# Mutating a nanobody against a Mob1/phocein protein

Our starting design is a nanobody that sits across the loops and one helical face of a Mob1/phocein family protein from Strongyloidea.

Target: MYGVIAEVCTKQSCPTMSGGSKYEYLWQDGAEYKKPTRVAAPDYMMLLMDWIEVRINDENIFPTSTNVPFPKDFRQICKKILTRLFRVFVHVYIHHFDRLVDIGAVCFVP

Starting nanobody: EVQLVESGGGLVQAGDSLRLSCTASGRTDSIVAMAWFRQAPGKEREFVSVIYLFDGDSDYADSVRGRFSISADSAKNTVYLQMNSLKPEDTAVYYCAVLEPSGSSTGPGEELFKHWGQGTQVTVSS

Predicted complex (target, then binder):
Amino acid sequence: MYGVIAEVCTKQSCPTMSGGSKYEYLWQDGAEYKKPTRVAAPDYMMLLMDWIEVRINDENIFPTSTNVPFPKDFRQICKKILTRLFRVFVHVYIHHFDRLVDIGAVCFVP
Amino acid sequence: EVQLVESGGGLVQAGDSLRLSCTASGRTDSIVAMAWFRQAPGKEREFVSVIYLFDGDSDYADSVRGRFSISADSAKNTVYLQMNSLKPEDTAVYYCAVLEPSGSSTGPGEELFKHWGQGTQVTVSS
Repeated sequence: MYGVIAEVCTKQSCPTMSGGSKYEYLWQDGAEYKKPTRVAAPDYMMLLMDWIEVRINDENIFPTSTNVPFPKDFRQICKKILTRLFRVFVHVYIHHFDRLVDIGAVCFVP
Repeated sequence: EVQLVESGGGLVQAGDSLRLSCTASGRTDSIVAMAWFRQAPGKEREFVSVIYLFDGDSDYADSVRGRFSISADSAKNTVYLQMNSLKPEDTAVYYCAVLEPSGSSTGPGEELFKHWGQGTQVTVSS
């Protein structure tokens, strides 16, 4: 799904990470982007996927051993990941609905 | 036109807490996010915290992460900044700002916030 959307979600077509005309999200990660920064939707999605991958692979957050406990803020970390991932879904659903119908990811019903 | 009024500033000692509030009025239906910035004497204005009103997600500058907490009351068009474990380095004028959806540019955050309050002074003595 992500790769197929990349054909229509470009820096030109989606210069901001938005959800319709009312919502916009700025990127911030505490590393290269210490301040909220406007980025295009495809860049936002790539940055977010990398950000999620780092956290999923962090044994201090998602332990691979039964001897390592989850952090005390595990639920909050998961909520933040899911909240931000939902932004991608909202953007695609609002701005690229026709592509979702074309690939069979949703059914258009009048 | 959006108008922002900050309150809650004051003089406190290191280690104390303060709670700032910012109430938005006027055309508030286009507000995407509300943020706090601060400016210490002789320094550039810097980002402190942001909250996105649609999903409640928030973020912080590293210098305040773990000590400050941002929250919103959508019914009152108000955001709060709870500032705990205050340090003399937190002394600044704190500004509330709003993000509205806009066109096609990329760039650093404070240029993207269109409407600003007058600021509220926070002074932390050692």

Numbering is sequential along each chain, with no antibody scheme. In the nanobody's CDR2 loop, Asp55, Asp57 and Asp59 meet the target's basic helical patch of Lys80, Arg84 and Arg87, while Tyr52 packs against target Tyr25. CDR3 covers target Leu26 and forms backbone hydrogen bonds with Pro36 and Arg38. All structures and binding effects here come from computation, not experiment.

## Step 1. Verdict on Y52H/D59L/L99T/T106W?

Result: Predicted to be strongly detrimental. The variant has no reliable pose. It alters the nanobody's Tyr52, which hydrogen-bonds to the target's Leu26 backbone, and removes Asp59's salt bridge to Arg84. CDR3 packing residues change too, so no single mutation can be blamed.

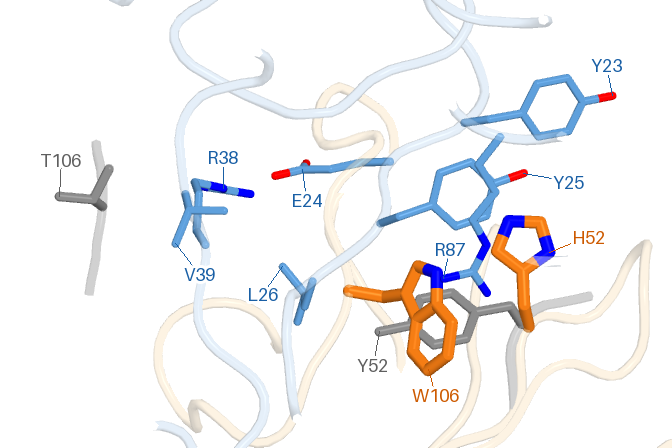
T106W and Y52H, overlaid on the earlier pose near target Tyr25, Leu26 and Arg38, with old side chains gray, new ones orange and target residues blue. The close-ups each come from a single predicted structure, whose polar contacts are dashed; the text follows the consensus of the predictions, so the two can differ.

## Step 2. Is Y52W/D59S/L99F/S105L a gain, a loss or neutral?

Result: A large predicted loss, with no dependable pose. Bulkier rings replace the nanobody's Tyr52 and Leu99 beside target Tyr25 and Leu26, and serine cannot supply Asp59's charge. Crowding or the missing salt bridge could be responsible.

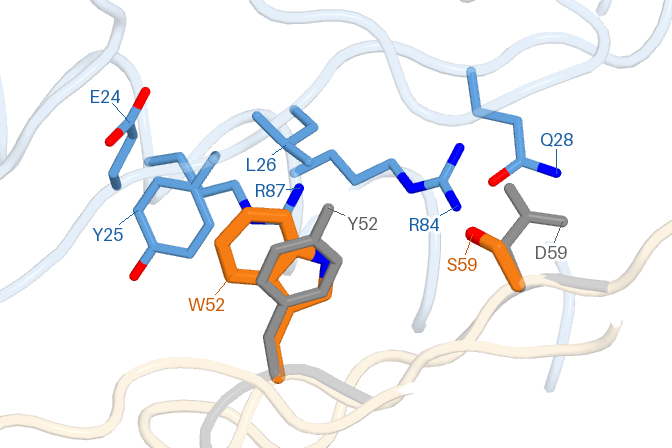
Y52W and D59S, overlaid on the earlier pose near target Tyr25, Gln28 and Arg84.

## Step 3. How does D55A/D57N/L99Q/F113Y change binding?

Result: It sharply erodes predicted binding, leaving the pose uncertain. The nanobody gives up acids facing target Lys80, Arg84 and Arg87, while positions 99 and 113 become more polar against Leu26. Either change could plausibly hurt.

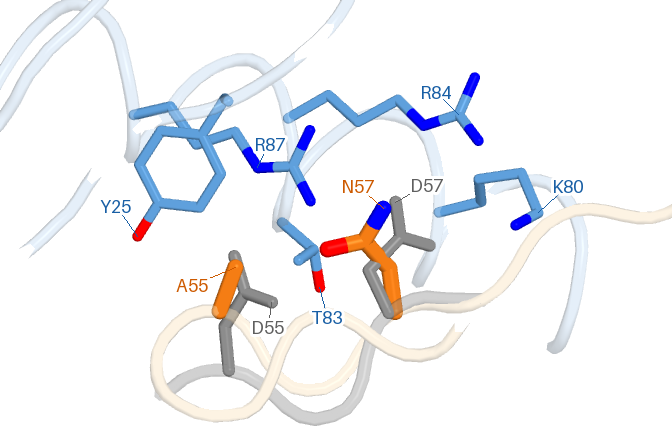
D57N and D55A, overlaid on the earlier pose near target Lys80, Arg84 and Arg87.

## Step 4. Verdict on S102E?

Result: Strongly detrimental in the prediction, with no trustworthy pose. Ser102 in CDR3 only grazes target Thr16, Glu24 and Arg38, so its contacts explain little. Glutamate may be too long here, or repelled by Glu24.

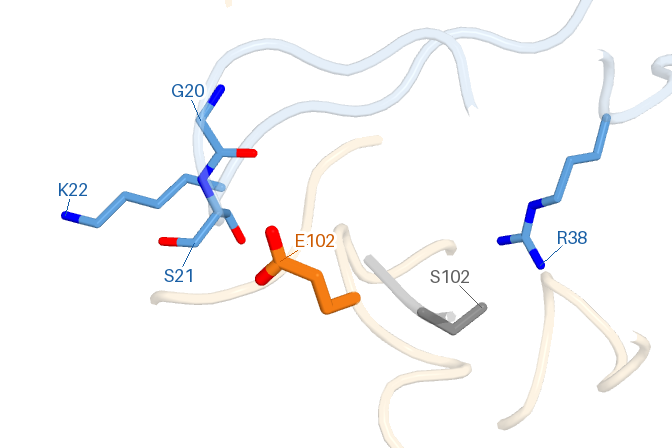
S102E, overlaid on the earlier pose near target Ser21, Lys22 and Arg38.

## Step 5. Does Y52Q count as a gain, a loss or neutral?

Result: A large predicted loss, and the pose is unresolved. Glutamine can still form hydrogen bonds, but lacks the ring that packs against target Tyr25. Tyrosine probably suits this CDR2 site because it combines that packing with a bond to the Leu26 backbone.

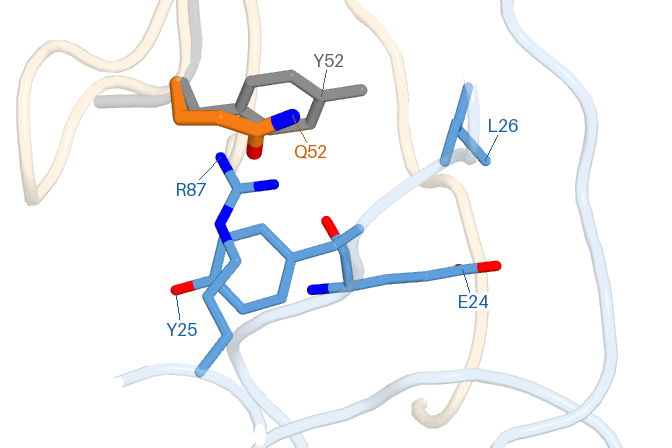
Y52Q, overlaid on the earlier pose near target Tyr25 and Leu26.

## Step 6. What does F54R/S105T/T106S/G107A do to binding?

Result: It severely weakens predicted binding, and no clear pose emerges. Arginine replaces the nanobody's Phe54, which rests on target Tyr23, adding positive charge near the basic helix. Alanine might also strain CDR3 where Gly107 pairs with the Arg38 backbone. These effects cannot be separated.

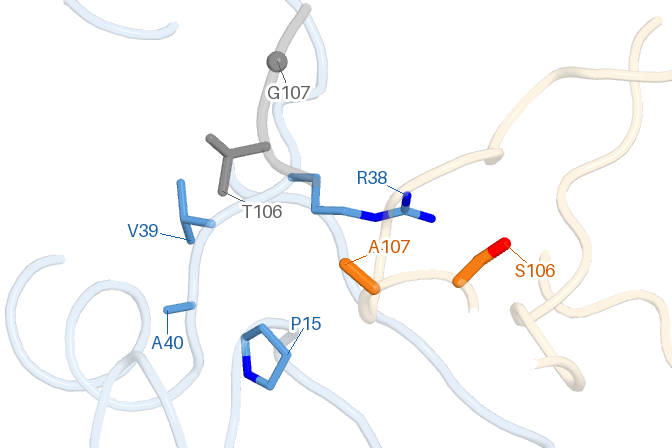
T106S and G107A, overlaid on the earlier pose near target Arg38 and Val39.

## Step 7. Verdict on V32A?

Result: Predicted to be beneficial, making this the best design so far. Ala32 in CDR1 packs against target Tyr23 and Glu24, just as valine does. The contacts don't explain the gain, though a smaller side chain may fit more comfortably against this loop.

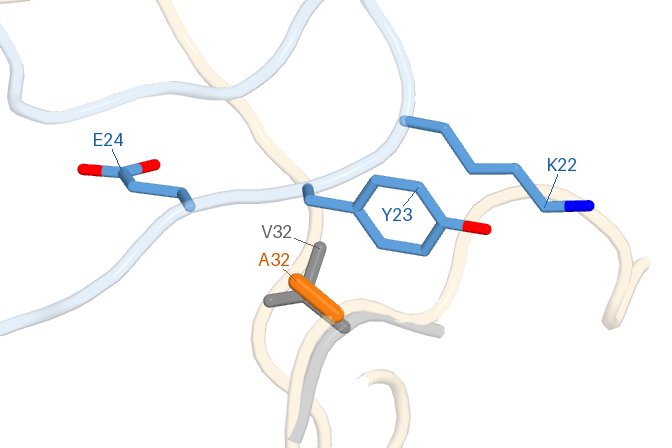
V32A beside target Lys22, Tyr23 and Glu24.

## Step 8. Gain, loss or neutral for L99K?

Result: A predicted loss. Lys99 in CDR3 keeps leucine's contact with target Leu26 and adds a salt bridge to Glu24, but brings its positive charge close to Arg38. Elsewhere, the nanobody's Asp29 gains a hydrogen bond to Lys22 and Pro101 leaves Ser21. Repulsion, or the cost of partly burying a charge, may outweigh the new bonds.

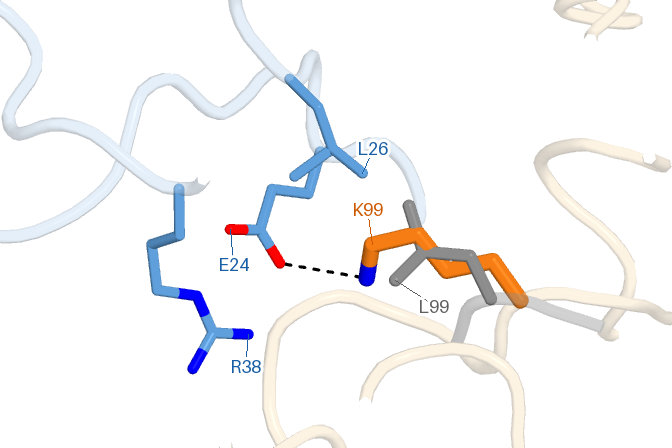
L99K beside target Glu24, Leu26 and Arg38.

## Step 9. How does F54G/S104Y/P108S/K114Q affect binding?

Result: It boosts predicted binding, and all four mutations join V32A in the best design so far. Gly54 gives up most of phenylalanine's contact with target Tyr23, while Ser108 packs against Thr37, where proline only brushed Pro36. Tyr104 and Gln114 make slight contacts.

The nanobody's Tyr52 also gains packing on Leu26, and Leu112 on Thr37, although Pro101 loses Ser21. The loops may be settling more snugly, but no one mutation can take the credit.

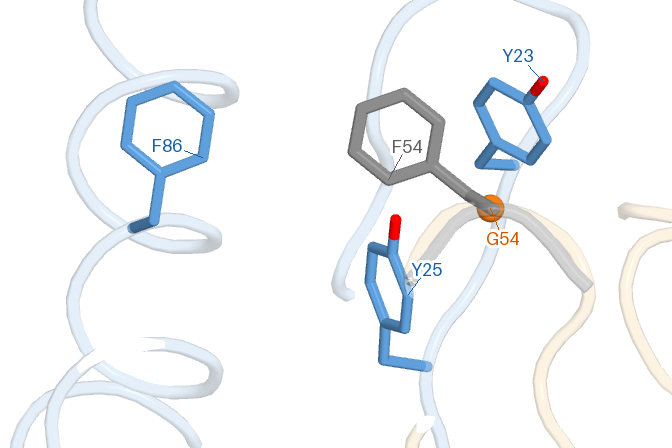
F54G beside target Tyr23, Tyr25 and Phe86.

## Step 10. Verdict on A32K/L99D/E100V/P101K?

Result: Expected to be strongly detrimental. Lys32 trades packing on target Tyr23 and Glu24 for contacts with Ser21 and Lys22. Asp99 loses Leu26 and puts negative charge beside Glu24, while Val100 and Lys101 contribute little contact. The nanobody's Ser102 also loses its hydrogen bond to Glu24, and Phe113 leaves Leu26, suggesting a broadly loosened grip.

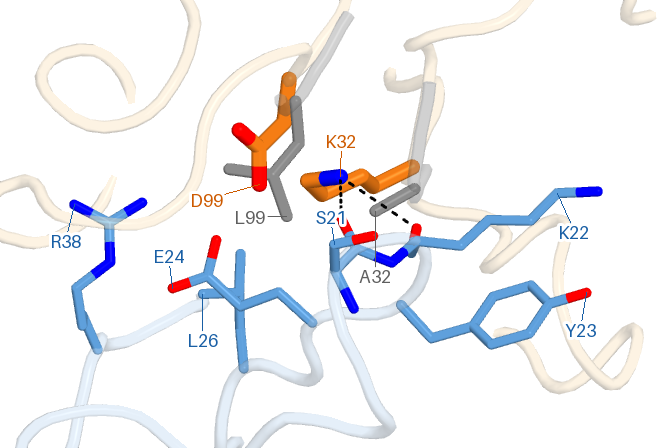
A32K and L99D near target Lys22, Glu24 and Leu26.

## Step 11. Is D55M a gain, a loss or neutral?

Result: A large predicted loss, without a credible pose. Asp55 in CDR2 packs against target Thr83 and forms a salt bridge with Arg87. Methionine offers packing but no charge, which suggests that the acid matters.

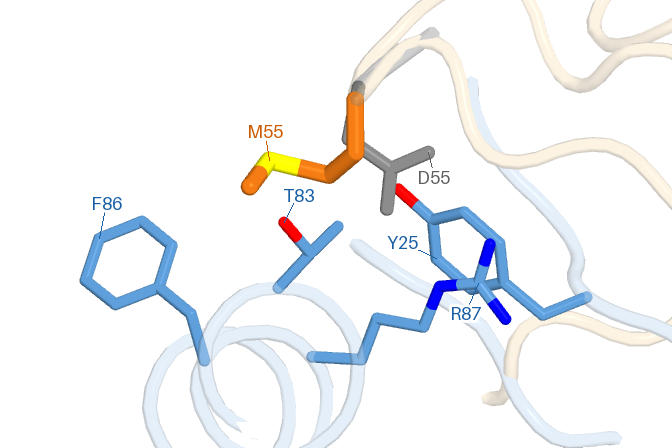
D55M, overlaid on the earlier pose near target Thr83, Phe86 and Arg87.

## Step 12. What happens to binding with L99R/P101H/S102W/G109D?

Result: Predicted binding falls steeply, and the placement is unreliable. These CDR3 positions normally contact target Leu26, Lys22, Glu24 and Pro36, respectively. Every replacement is larger, so crowding is plausible, as is repulsion between Arg99 and target Arg38.

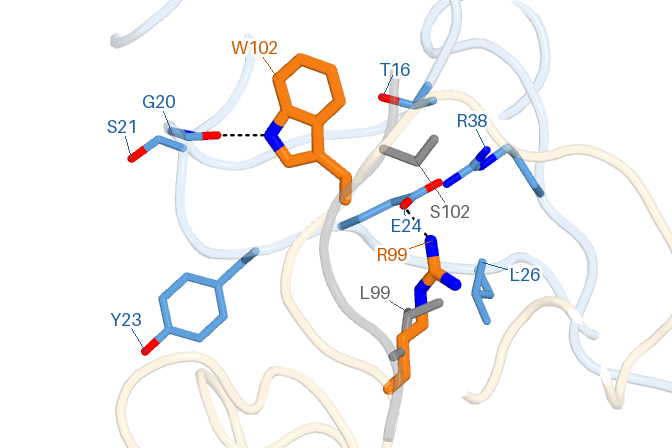
S102W and L99R near target Glu24, Leu26 and Arg38.

## Step 13. Verdict on D55Y?

Result: Strongly detrimental, by prediction. Tyr55 packs against target Tyr23, Phe86 and Val90 and makes a backbone hydrogen bond with Tyr25, but forfeits the salt bridge to Arg87. Despite some new contacts elsewhere, the nanobody's Asp57 loses its bridge to Arg84 and Phe113 leaves Leu26. Extra packing apparently cannot replace the charge pairing.

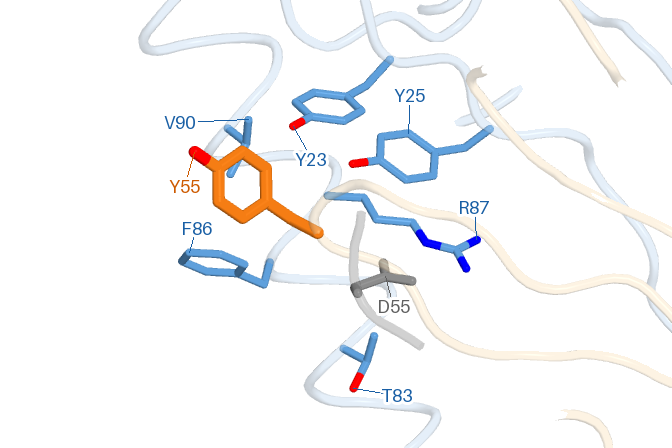
D55Y among target Tyr23, Phe86, Arg87 and Val90.

## Step 14. Does Y52S/D57N/L99H/S105R rate as a gain, a loss or neutral?

Result: A large predicted loss, with no settled pose. The nanobody sheds Tyr52's ring beside target Tyr25 and Asp57's charge at the basic helix. It also makes position 99 more polar and adds an arginine near target Arg38. Any of these could contribute.

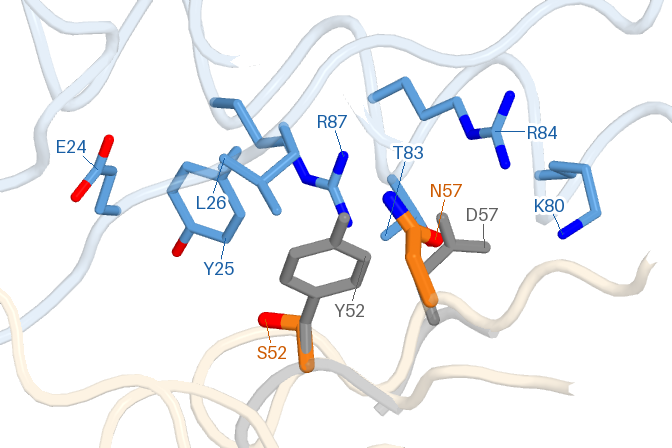
D57N and Y52S, overlaid on the earlier pose near target Tyr25, Lys80, Arg84 and Arg87.

## Step 15. How does E100L change binding?

Result: It greatly erodes predicted binding. Glu100 in CDR3 only skims target Glu24 and Arg38, and leucine makes no lasting contact. Yet the pose shifts: the nanobody's Ala32 leaves Glu24, Tyr52 stops packing on Leu26, and Gly107 loses its backbone bond to Arg38. Glu100 may act indirectly, shaping CDR3 or offsetting nearby positive charge.

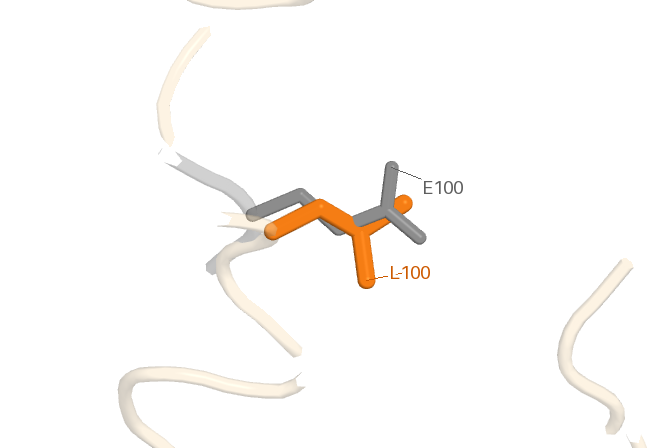
E100L, with the old nanobody overlaid on the new pose and no target residue near enough to draw.

## Step 16. Verdict on S108N?

Result: Predicted to be neutral, so Ser108 stays. Asparagine keeps this CDR3 position's packing on target Thr37 and adds Lys35, with no clear benefit. The site seems to accept either small polar residue.

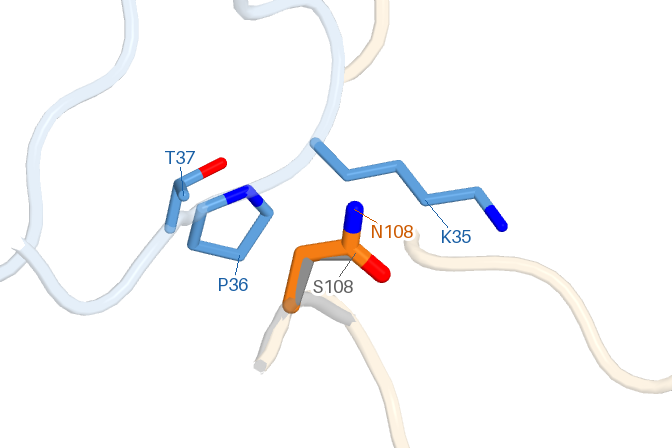
S108N beside target Lys35, Pro36 and Thr37.

## Step 17. Gain, loss or neutral for A32I/S102G/Y104S/G109S?

Result: A large predicted loss. Ile32 extends its packing to target Lys22, and Gly102 and Ser104 hydrogen-bond to Arg38. However, position 102 loses its bond to Glu24, and the backbone pairing of nanobody positions 107 and 109 with Arg38 and Pro36 disappears. That pairing may be worth more than its replacements, though the mutation responsible is unclear.

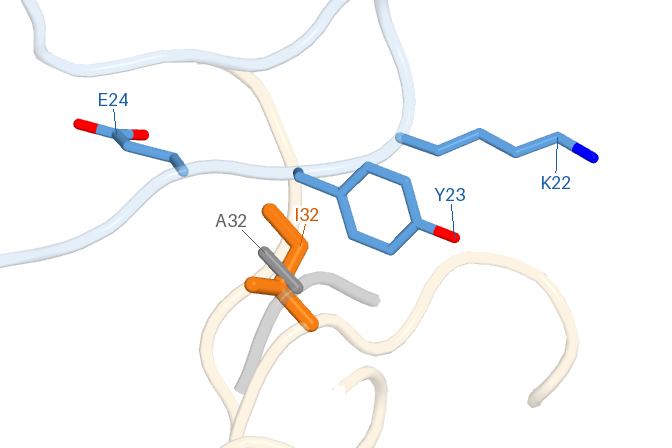
A32I beside target Lys22, Tyr23 and Glu24.

## Step 18. What does D57E/L99I/Y104S/G109P do to binding?

Result: It badly weakens predicted binding, and the pose cannot be trusted. Proline lacks the backbone NH that Gly109 can offer target Pro36, and Glu57 keeps its charge but changes its reach toward the basic helix. Both are possible causes, and neither is isolated.

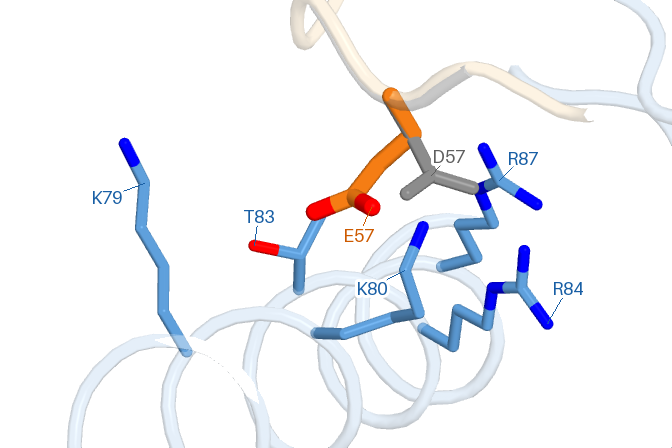
D57E, overlaid on the earlier pose near target Lys80, Arg84 and Arg87.

## The final design and what this target wants

The best design overall comes from step 9 and carries V32A/F54G/S104Y/P108S/K114Q. It has a confidently modelled interface and is predicted to bind far better than the start.

Final nanobody: EVQLVESGGGLVQAGDSLRLSCTASGRTDSIAAMAWFRQAPGKEREFVSVIYLGDGDSDYADSVRGRFSISADSAKNTVYLQMNSLKPEDTAVYYCAVLEPSGYSTGSGEELFQHWGQGTQVTVSS

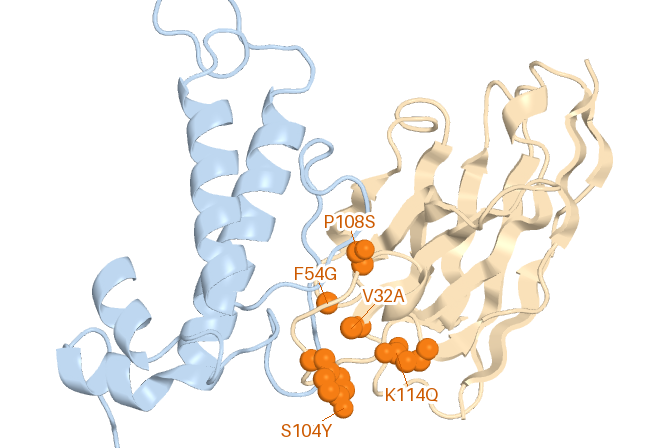
The final complex, with the target pale blue, the nanobody pale orange and side chains that differ from the start as orange spheres.

The predictions favor an acidic CDR2 facing target Lys80, Arg84 and Arg87. The evidence is most direct for Asp55, since Asp57 and Asp59 change only alongside other mutations. Around target Tyr25 and Leu26, they favor the ring and hydroxyl of Tyr52, together with hydrophobic packing from Leu99, Leu112 and Phe113.

Small side chains appear to suit the close approaches: Ala32 against target Tyr23 and Glu24, Ser102 beside Glu24, and Gly107 and Gly109 where backbones pair. Position 108 takes serine or asparagine, and Glu100 is worth keeping despite its slight contact.

The predictions argue against charge at nanobody position 99, glutamate at 102, and trading Asp55 for hydrophobic bulk. Here, added contacts tend to be a poor bargain when they cost the salt bridges at the helix or the backbone pairing along the loop.